# Side-chain replacements in a nanobody against ribonuclease P protein component 4

The target was ribonuclease P protein component 4 from an Altiarchaeales archaeon, possibly a single domain of it. The site was a helical surface on which leucines and isoleucines lay among charged residues. All structures and binding outcomes described here are computational predictions, and none was measured.

Target sequence: MVSRRRKRKDILKEEQRKIAKERIEILMKLAEMECKRGNLEIANDLVKLARRIGMKLNVKIPKEFKRRICRKCYSYLYPGISCRVRINSNEKRVEIKCFNCGYRNYYGYGREIKERRRAKFISKSLK

Starting nanobody sequence: QVQLVESGGGSVQAGGSLRLSCAASGSISDFDAVAWFRQAPGKGREGVAVIEDGTLYADAVKGRFTISQDNAKNTLYLQMNSLKPEDTAMYYCAAVLVKLPRSLAFYAMFYNYWGQGTQVTVSS

In silico complex, binder last:
Amino acid sequence: MVSRRRKRKDILKEEQRKIAKERIEILMKLAEMECKRGNLEIANDLVKLARRIGMKLNVKIPKEFKRRICRKCYSYLYPGISCRVRINSNEKRVEIKCFNCGYRNYYGYGREIKERRRAKFISKSLK
Amino acid sequence: QVQLVESGGGSVQAGGSLRLSCAASGSISDFDAVAWFRQAPGKGREGVAVIEDGTLYADAVKGRFTISQDNAKNTLYLQMNSLKPEDTAMYYCAAVLVKLPRSLAFYAMFYNYWGQGTQVTVSS
């Protein structure tokens, strides 16, 4: 049976985790902006800060940002600036090569298939 | 809950010295970074000095200002020597409960705890 003091501590921790999630989202958006501006060191440090907040409060970085962080060196990844993206249709994989450390990050590519089909459909409709 | 209160501001002539103090109501050693910021009229808050894994100073104050921390007194200090009219500003004590990467340490947006400020005026 949880004591009253322990229950209050759990509630305060949950509120801190909600705030931490919002802060992590802001930091990841700032990292994208700084990376696009060519400020790669600042972008990478914003990712580092987001990860530190998440570890301190046991909050995972949202899934929509996972492909934007190198799994090896934790650099912010933006195609054409800090990474290269290649699609391997035969193996149904997306390869994201980090320019900072050379690591190749692999993901399934259901999202990319949807985006290619949508773009092809739109192009065909315009012709 | 943690309160930060600055003191030690005032008016001095150029070349003079002042020592600012920032008293914390809780344990100052609990913060992962503590810093002094300043704001001149019509400008944003700019970082002056930071304690984290070491000390960091803005270029404009290197060699003239010294940041220090007394954990027994729960107090952060800024010793300001060789003051210039350009140092005229409201000075703020700030803190945060997460380690900041060095490139981010001088940005006010990453600090969560702030004092009310103390005015420093340096006349020529």
């Amino acid at each position: 049976m949880v004591s009253r003091r322990r229950k209050r501590k759990d509630i305060l921790k949950e509120e801190q985790r909600k705030i931490a999630k919002e802060r992590i989202e802001i930091l990841m958006k700032l990292a994208e902006m700084e990376c696009k501006r060519g400020n790669l060191e600042i972008a990478n440090d914003l990712v580092k800060l987001a990860r530190r907040i998440g570890m301190k409060l046991n909050v995972k970085i949202p899934k929509e940002f996972k492909r934007r962080i190198c799994r090896k060196c934790y650099s912010y990844l933006y195609p054409g600036i800090s990474c290269r993206v290649r699609i391997n249709s035969n193996e149904k994989r997306v390869e994201i090569k980090c320019f900072n450390c050379g690591y190749r990050n692999y993901y399934g590519y259901g999202r990319e298939i949807k985006e290619r089909r949508r773009a092809k459909f739109i192009s065909k409709s315009l012709k | 809950q943690v309160q930060l209160v600055e003191s030690g501001g005032g008016s001095v002539q150029a070349g003079g010295s002042l020592r600012l103090s920032c008293a914390a109501s809780g344990s100052i050693s609990d913060f992962d970074a503590v810093a002094w910021f300043r704001q001149a009229p019509g400008k944003g808050r700019e970082g002056v000095a930071v304690i984290e894994d070491g000390t960091l100073y803005a270029d404009a104050v290197k060699g003239r200002f010294t940041i220090s921390q007394d954990n027994a007194k729960n107090t952060l200090y800024l010793q300001m020597n060789s003051l210039k009219p350009e140092d005229t500003a409201m000075y703020y004590c700030a803190a945060v409960l997460v380690k900041l990467p060095r490139s981010l340490a001088f940005y006010a947006m990453f600090y969560n705890y702030w004092g009310q400020g103390t005015q420093v005026t340096v006349s020529s």

Residues were numbered sequentially along each chain, without an antibody numbering scheme. The nanobody's third complementarity-determining region (CDR3) supplied most of the starting interface, covering target Leu27, Leu30, Leu46, Leu49 and Ile53, while Asp32 in CDR1 formed a salt bridge with target Lys56. Each step altered the best design so far, the incumbent. Replacements lay in CDR3 unless noted.

## Step 1: P101A and F110L

This pair ranked worse than the starting design. Pro101 had rested against target Asp45, Lys48 and Leu49, but alanine reached only Asp45. Leu110 kept target Leu49 but lost phenylalanine's contacts with Leu27 and Leu46. New contacts, from its backbone to target Arg23 and from binder Tyr107 to target Leu30 and Glu34, apparently did not repay the lost packing.

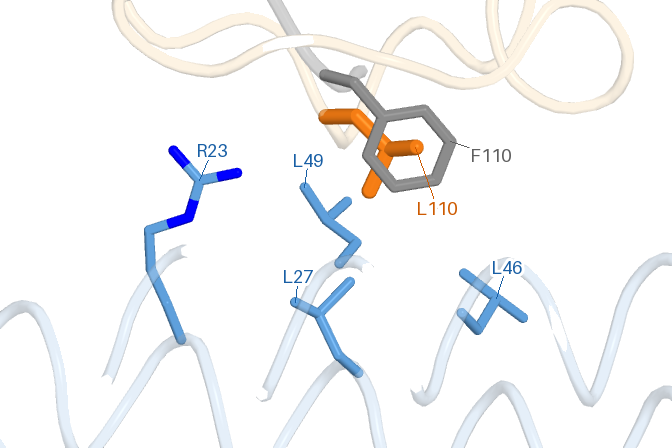
F110L beside target Arg23, Leu27, Leu46 and Leu49, with the old side chain gray, the new one orange and target residues blue. In every panel, a dashed line is a polar contact in that particular model; the text counts only contacts that most of the models share.

## Step 2: P101T and L104F

The calculation strongly disfavored these replacements and gave no reliable bound structure. Leu104 had fitted against target Asp45, Leu46 and Leu49. Phenylalanine may have been too bulky there, or threonine may have loosened a turn that proline held.

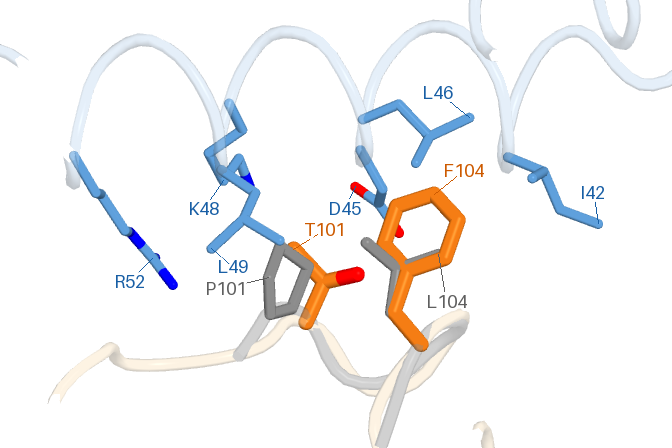
P101T and L104F overlaid on the incumbent's pose, near target Asp45, Leu46, Lys48 and Leu49.

## Step 3: L100W, P101E and L104Q

Much weaker binding was predicted, and the variant could not be placed with confidence. All three original residues had touched target Leu49. Added bulk, charge or polarity could each have disturbed this nonpolar cluster.

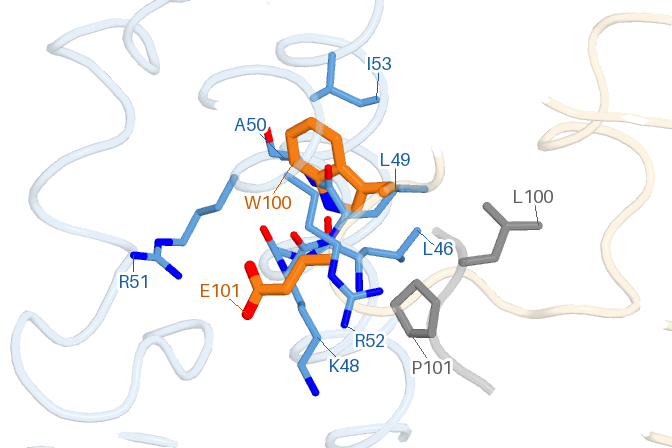
L100W and P101E overlaid on the incumbent's pose, near target Lys48, Leu49 and Arg52.

## Step 4: K99E and N112G

The variant ranked far worse, with its binding mode unresolved. Lys99 had lain against target Arg52 and hydrogen-bonded to it through the backbone, while Asn112 had only grazed target Arg23. These contacts did not explain so large a loss, although glycine might have made the loop too flexible.

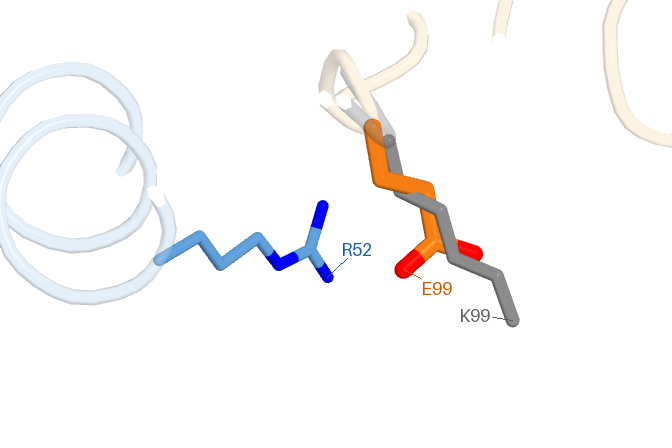
K99E beside target Arg52.

## Step 5: P101R and S103R

Introducing these arginines was computed to be highly unfavorable, and no dependable pose emerged. Ser103 had hydrogen-bonded to target Asp45, which Pro101 also touched. Arginine can pair with aspartate, but long cationic side chains may have been crowded here or repelled by target Lys48.

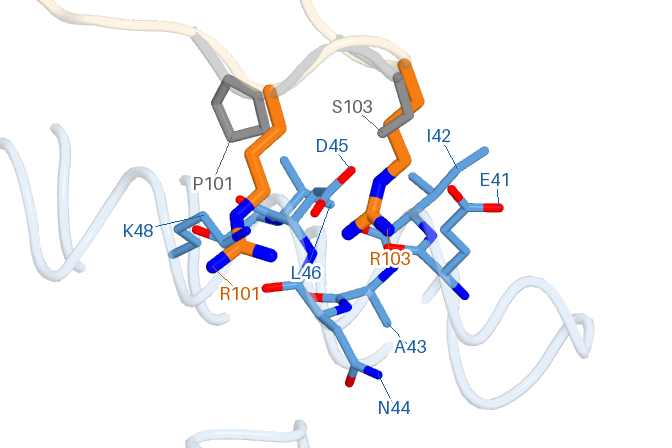
P101R and S103R overlaid on the incumbent's pose, near target Asn44, Asp45 and Lys48.

## Step 6: L97F and L100A

These changes were expected to reduce affinity greatly, and the modelled complex was uncertain. Leu97 had made a backbone hydrogen bond to target Lys56. Phenylalanine might have displaced that backbone, while alanine was probably too short to cover target Leu49 as Leu100 had.

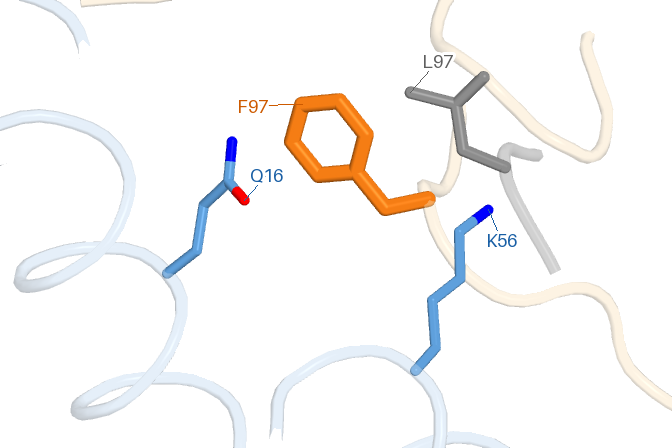
L97F near target Gln16 and Lys56.

## Step 7: L97D and F106L

The calculation favored this pair, which became the incumbent. Asp97 kept the backbone hydrogen bond to target Lys56, and neither residue at binder position 106 touched the target consistently. A negative charge may have suited the basic surroundings, but the unchanged contacts left the gain unexplained.

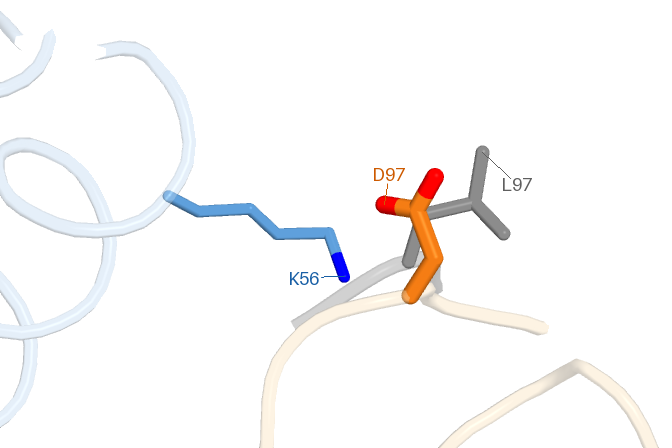
L97D beside target Lys56.

## Step 8: N112Q

Lengthening this amide left the ranking about the same, so the incumbent stayed. Asn112 had no persistent target contact in this background, and glutamine merely brushed target Arg23, apparently too lightly to matter.

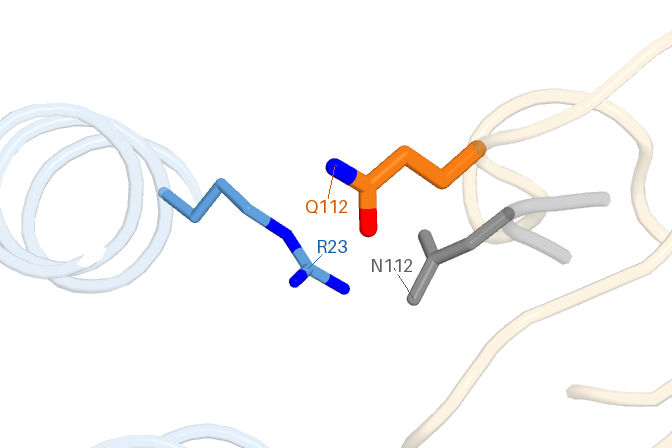
N112Q beside target Arg23.

## Step 9: L104I

The isoleucine variant was predicted to bind far more weakly and had no trustworthy pose. Isoleucine matches leucine in size but branches closer to the backbone. The fit against target Asp45, Leu46 and Leu49 therefore seemed to depend on shape as well as hydrophobicity.

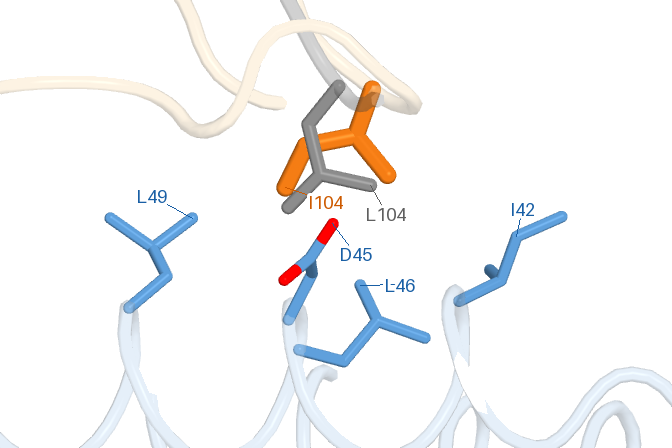
L104I among target Ile42, Asp45, Leu46 and Leu49.

## Step 10: K99E, L100I and N112Q

Together these replacements ranked worse. Glu99 kept lysine's contacts with target Arg52 and added a salt bridge, while position 112 remained without a stable contact. Ile100 only skimmed target Leu49 and Arg52, so losing leucine's packing against Leu49 plausibly outweighed the new charge pair.

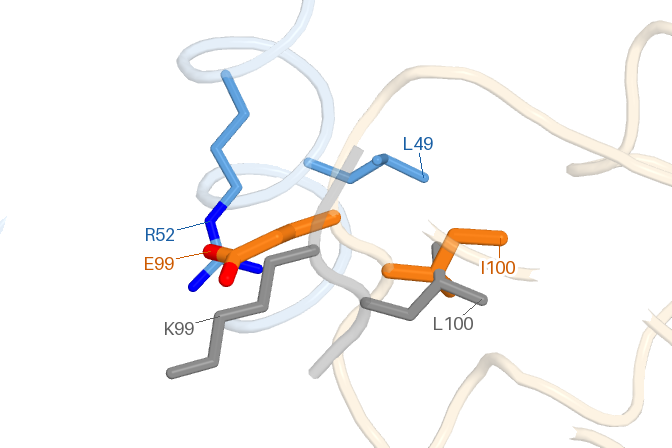
K99E and L100I near target Leu49 and Arg52.

## Step 11: L56Y, V96D and D97L

This combination was predicted to bind more tightly and became the incumbent. Val96 had made no lasting contact, whereas Asp96 formed a salt bridge with target Arg23, a likely but unisolated source of the gain. The restored Leu97 kept the backbone bond to target Lys56, and binder position 56, in CDR2, still had no consistent contact. Binder Val98 traded target Leu49 for Lys56, and the backbone of binder Phe110 gained a hydrogen bond to Arg23.

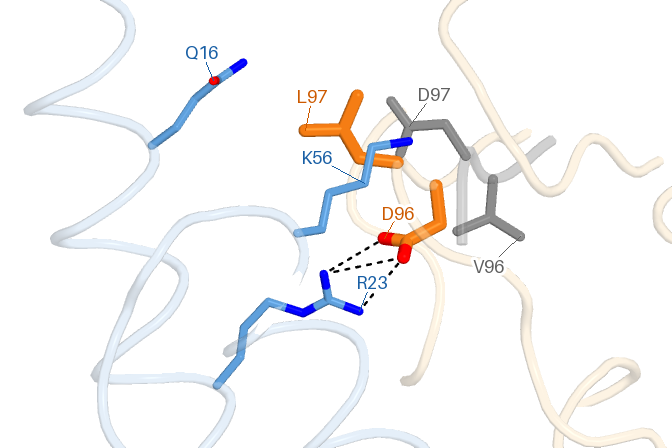
V96D and D97L near target Gln16, Arg23 and Lys56.

## Step 12: V98L

This small enlargement was strongly disfavored by the calculation, leaving no credible bound arrangement. Val98 had nestled against target Arg52, Ile53 and Lys56, where there was probably too little room for leucine.

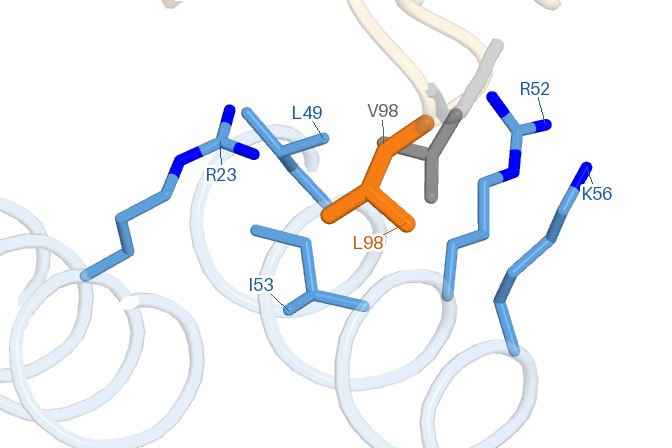
V98L overlaid on the incumbent's pose, near target Arg52, Ile53 and Lys56.

## Step 13: L100W

Tryptophan alone ranked far worse, and its complex could not be modelled reliably. The large, rigid indole presumably could not reproduce leucine's fit against target Leu49. This replacement may thus have been enough to account for step 3.

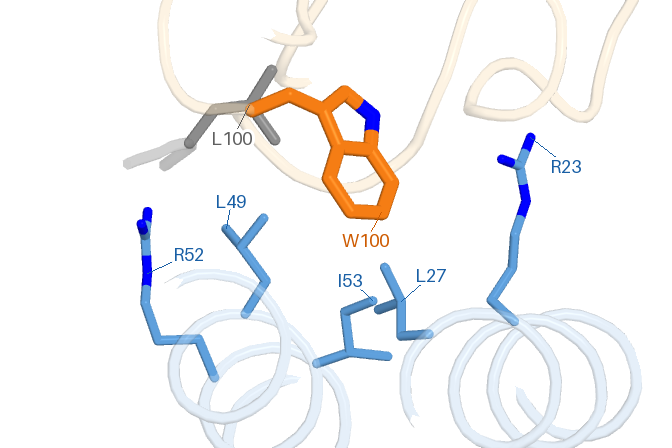
L100W near target Leu49, Arg52 and Ile53.

## Step 14: N112Q

In this background glutamine was expected to enhance affinity, and it was carried forward. Asn112 had lightly touched target Ile19 and Arg23. The longer Gln112 lay against Ile19 and hydrogen-bonded to Arg23, although binder Leu97 lost its backbone bond to target Lys56. The contrast with step 8 suggested that the intervening replacements, perhaps V96D, had brought these partners within reach.

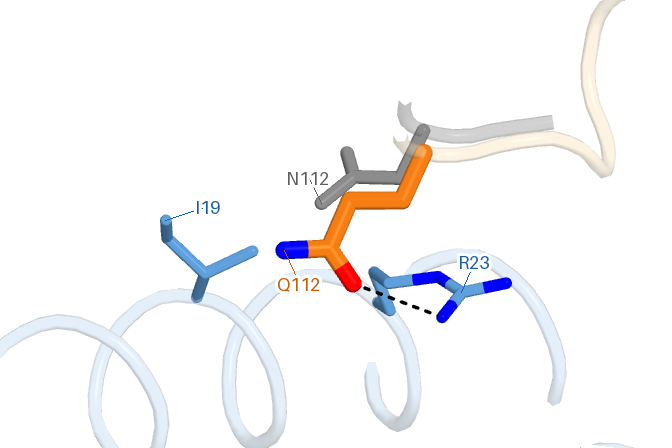
N112Q beside target Ile19 and Arg23.

## Step 15: K99E

The charge reversal was computed to be roughly neutral, and the incumbent was retained. Both residues hydrogen-bonded to target Arg52 through the backbone, and no salt bridge formed. This tolerance cast suspicion on the other replacements in steps 4 and 10, although the backgrounds differed.

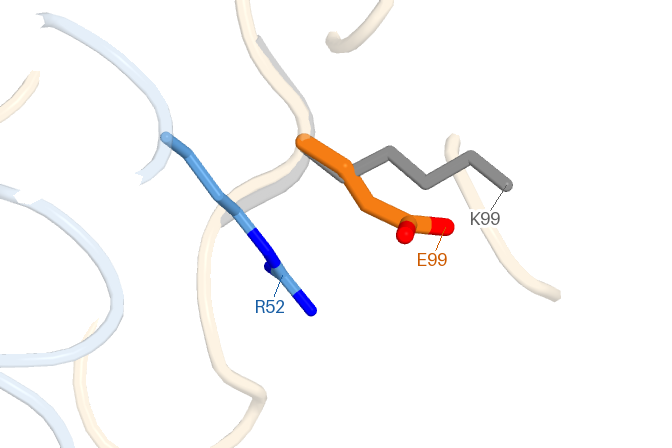
K99E beside target Arg52.

## The final design

The best design came from step 14 and carried L56Y, V96D, F106L and N112Q. It ranked far better than the starting nanobody, and its interface was predicted with confidence.

Final sequence: QVQLVESGGGSVQAGGSLRLSCAASGSISDFDAVAWFRQAPGKGREGVAVIEDGTYYADAVKGRFTISQDNAKNTLYLQMNSLKPEDTAMYYCAADLVKLPRSLALYAMFYQYWGQGTQVTVSS

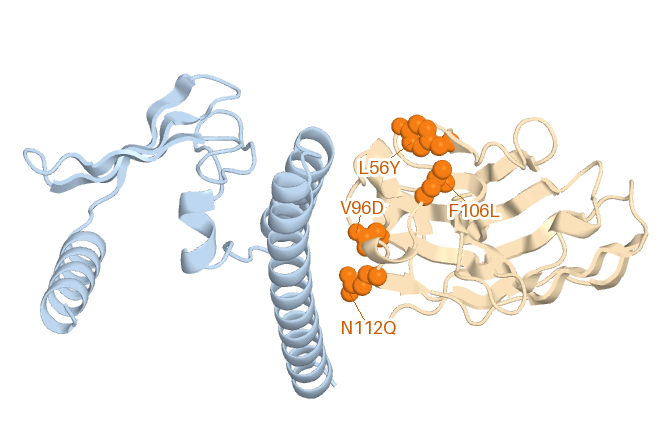
The final complex, with the target pale blue, the nanobody pale orange and side chains that differ from the start as orange spheres.

## What the predictions favored

The predictions favored a closely fitted nonpolar core: binder Leu100 and Leu104 against target Leu49, and compact Val98 against target Ile53. Pro101, Met109 and Phe110 extended this packing, though none was tested alone. Around it, the preferred design placed Asp96 and Gln112 at target Arg23, and kept Ser103 at target Asp45 and Asp32 at target Lys56. Binder position 99 accepted either charge, probably because its backbone made the persistent contact.

The clearest changes to avoid were added bulk at binder positions 98 and 100 and altered branching at 104. Combinations that shrank core residues or introduced charge at 101 were also disfavored. On this surface, the calculations rewarded preserving the core's shape while adding polar partners around target Arg23.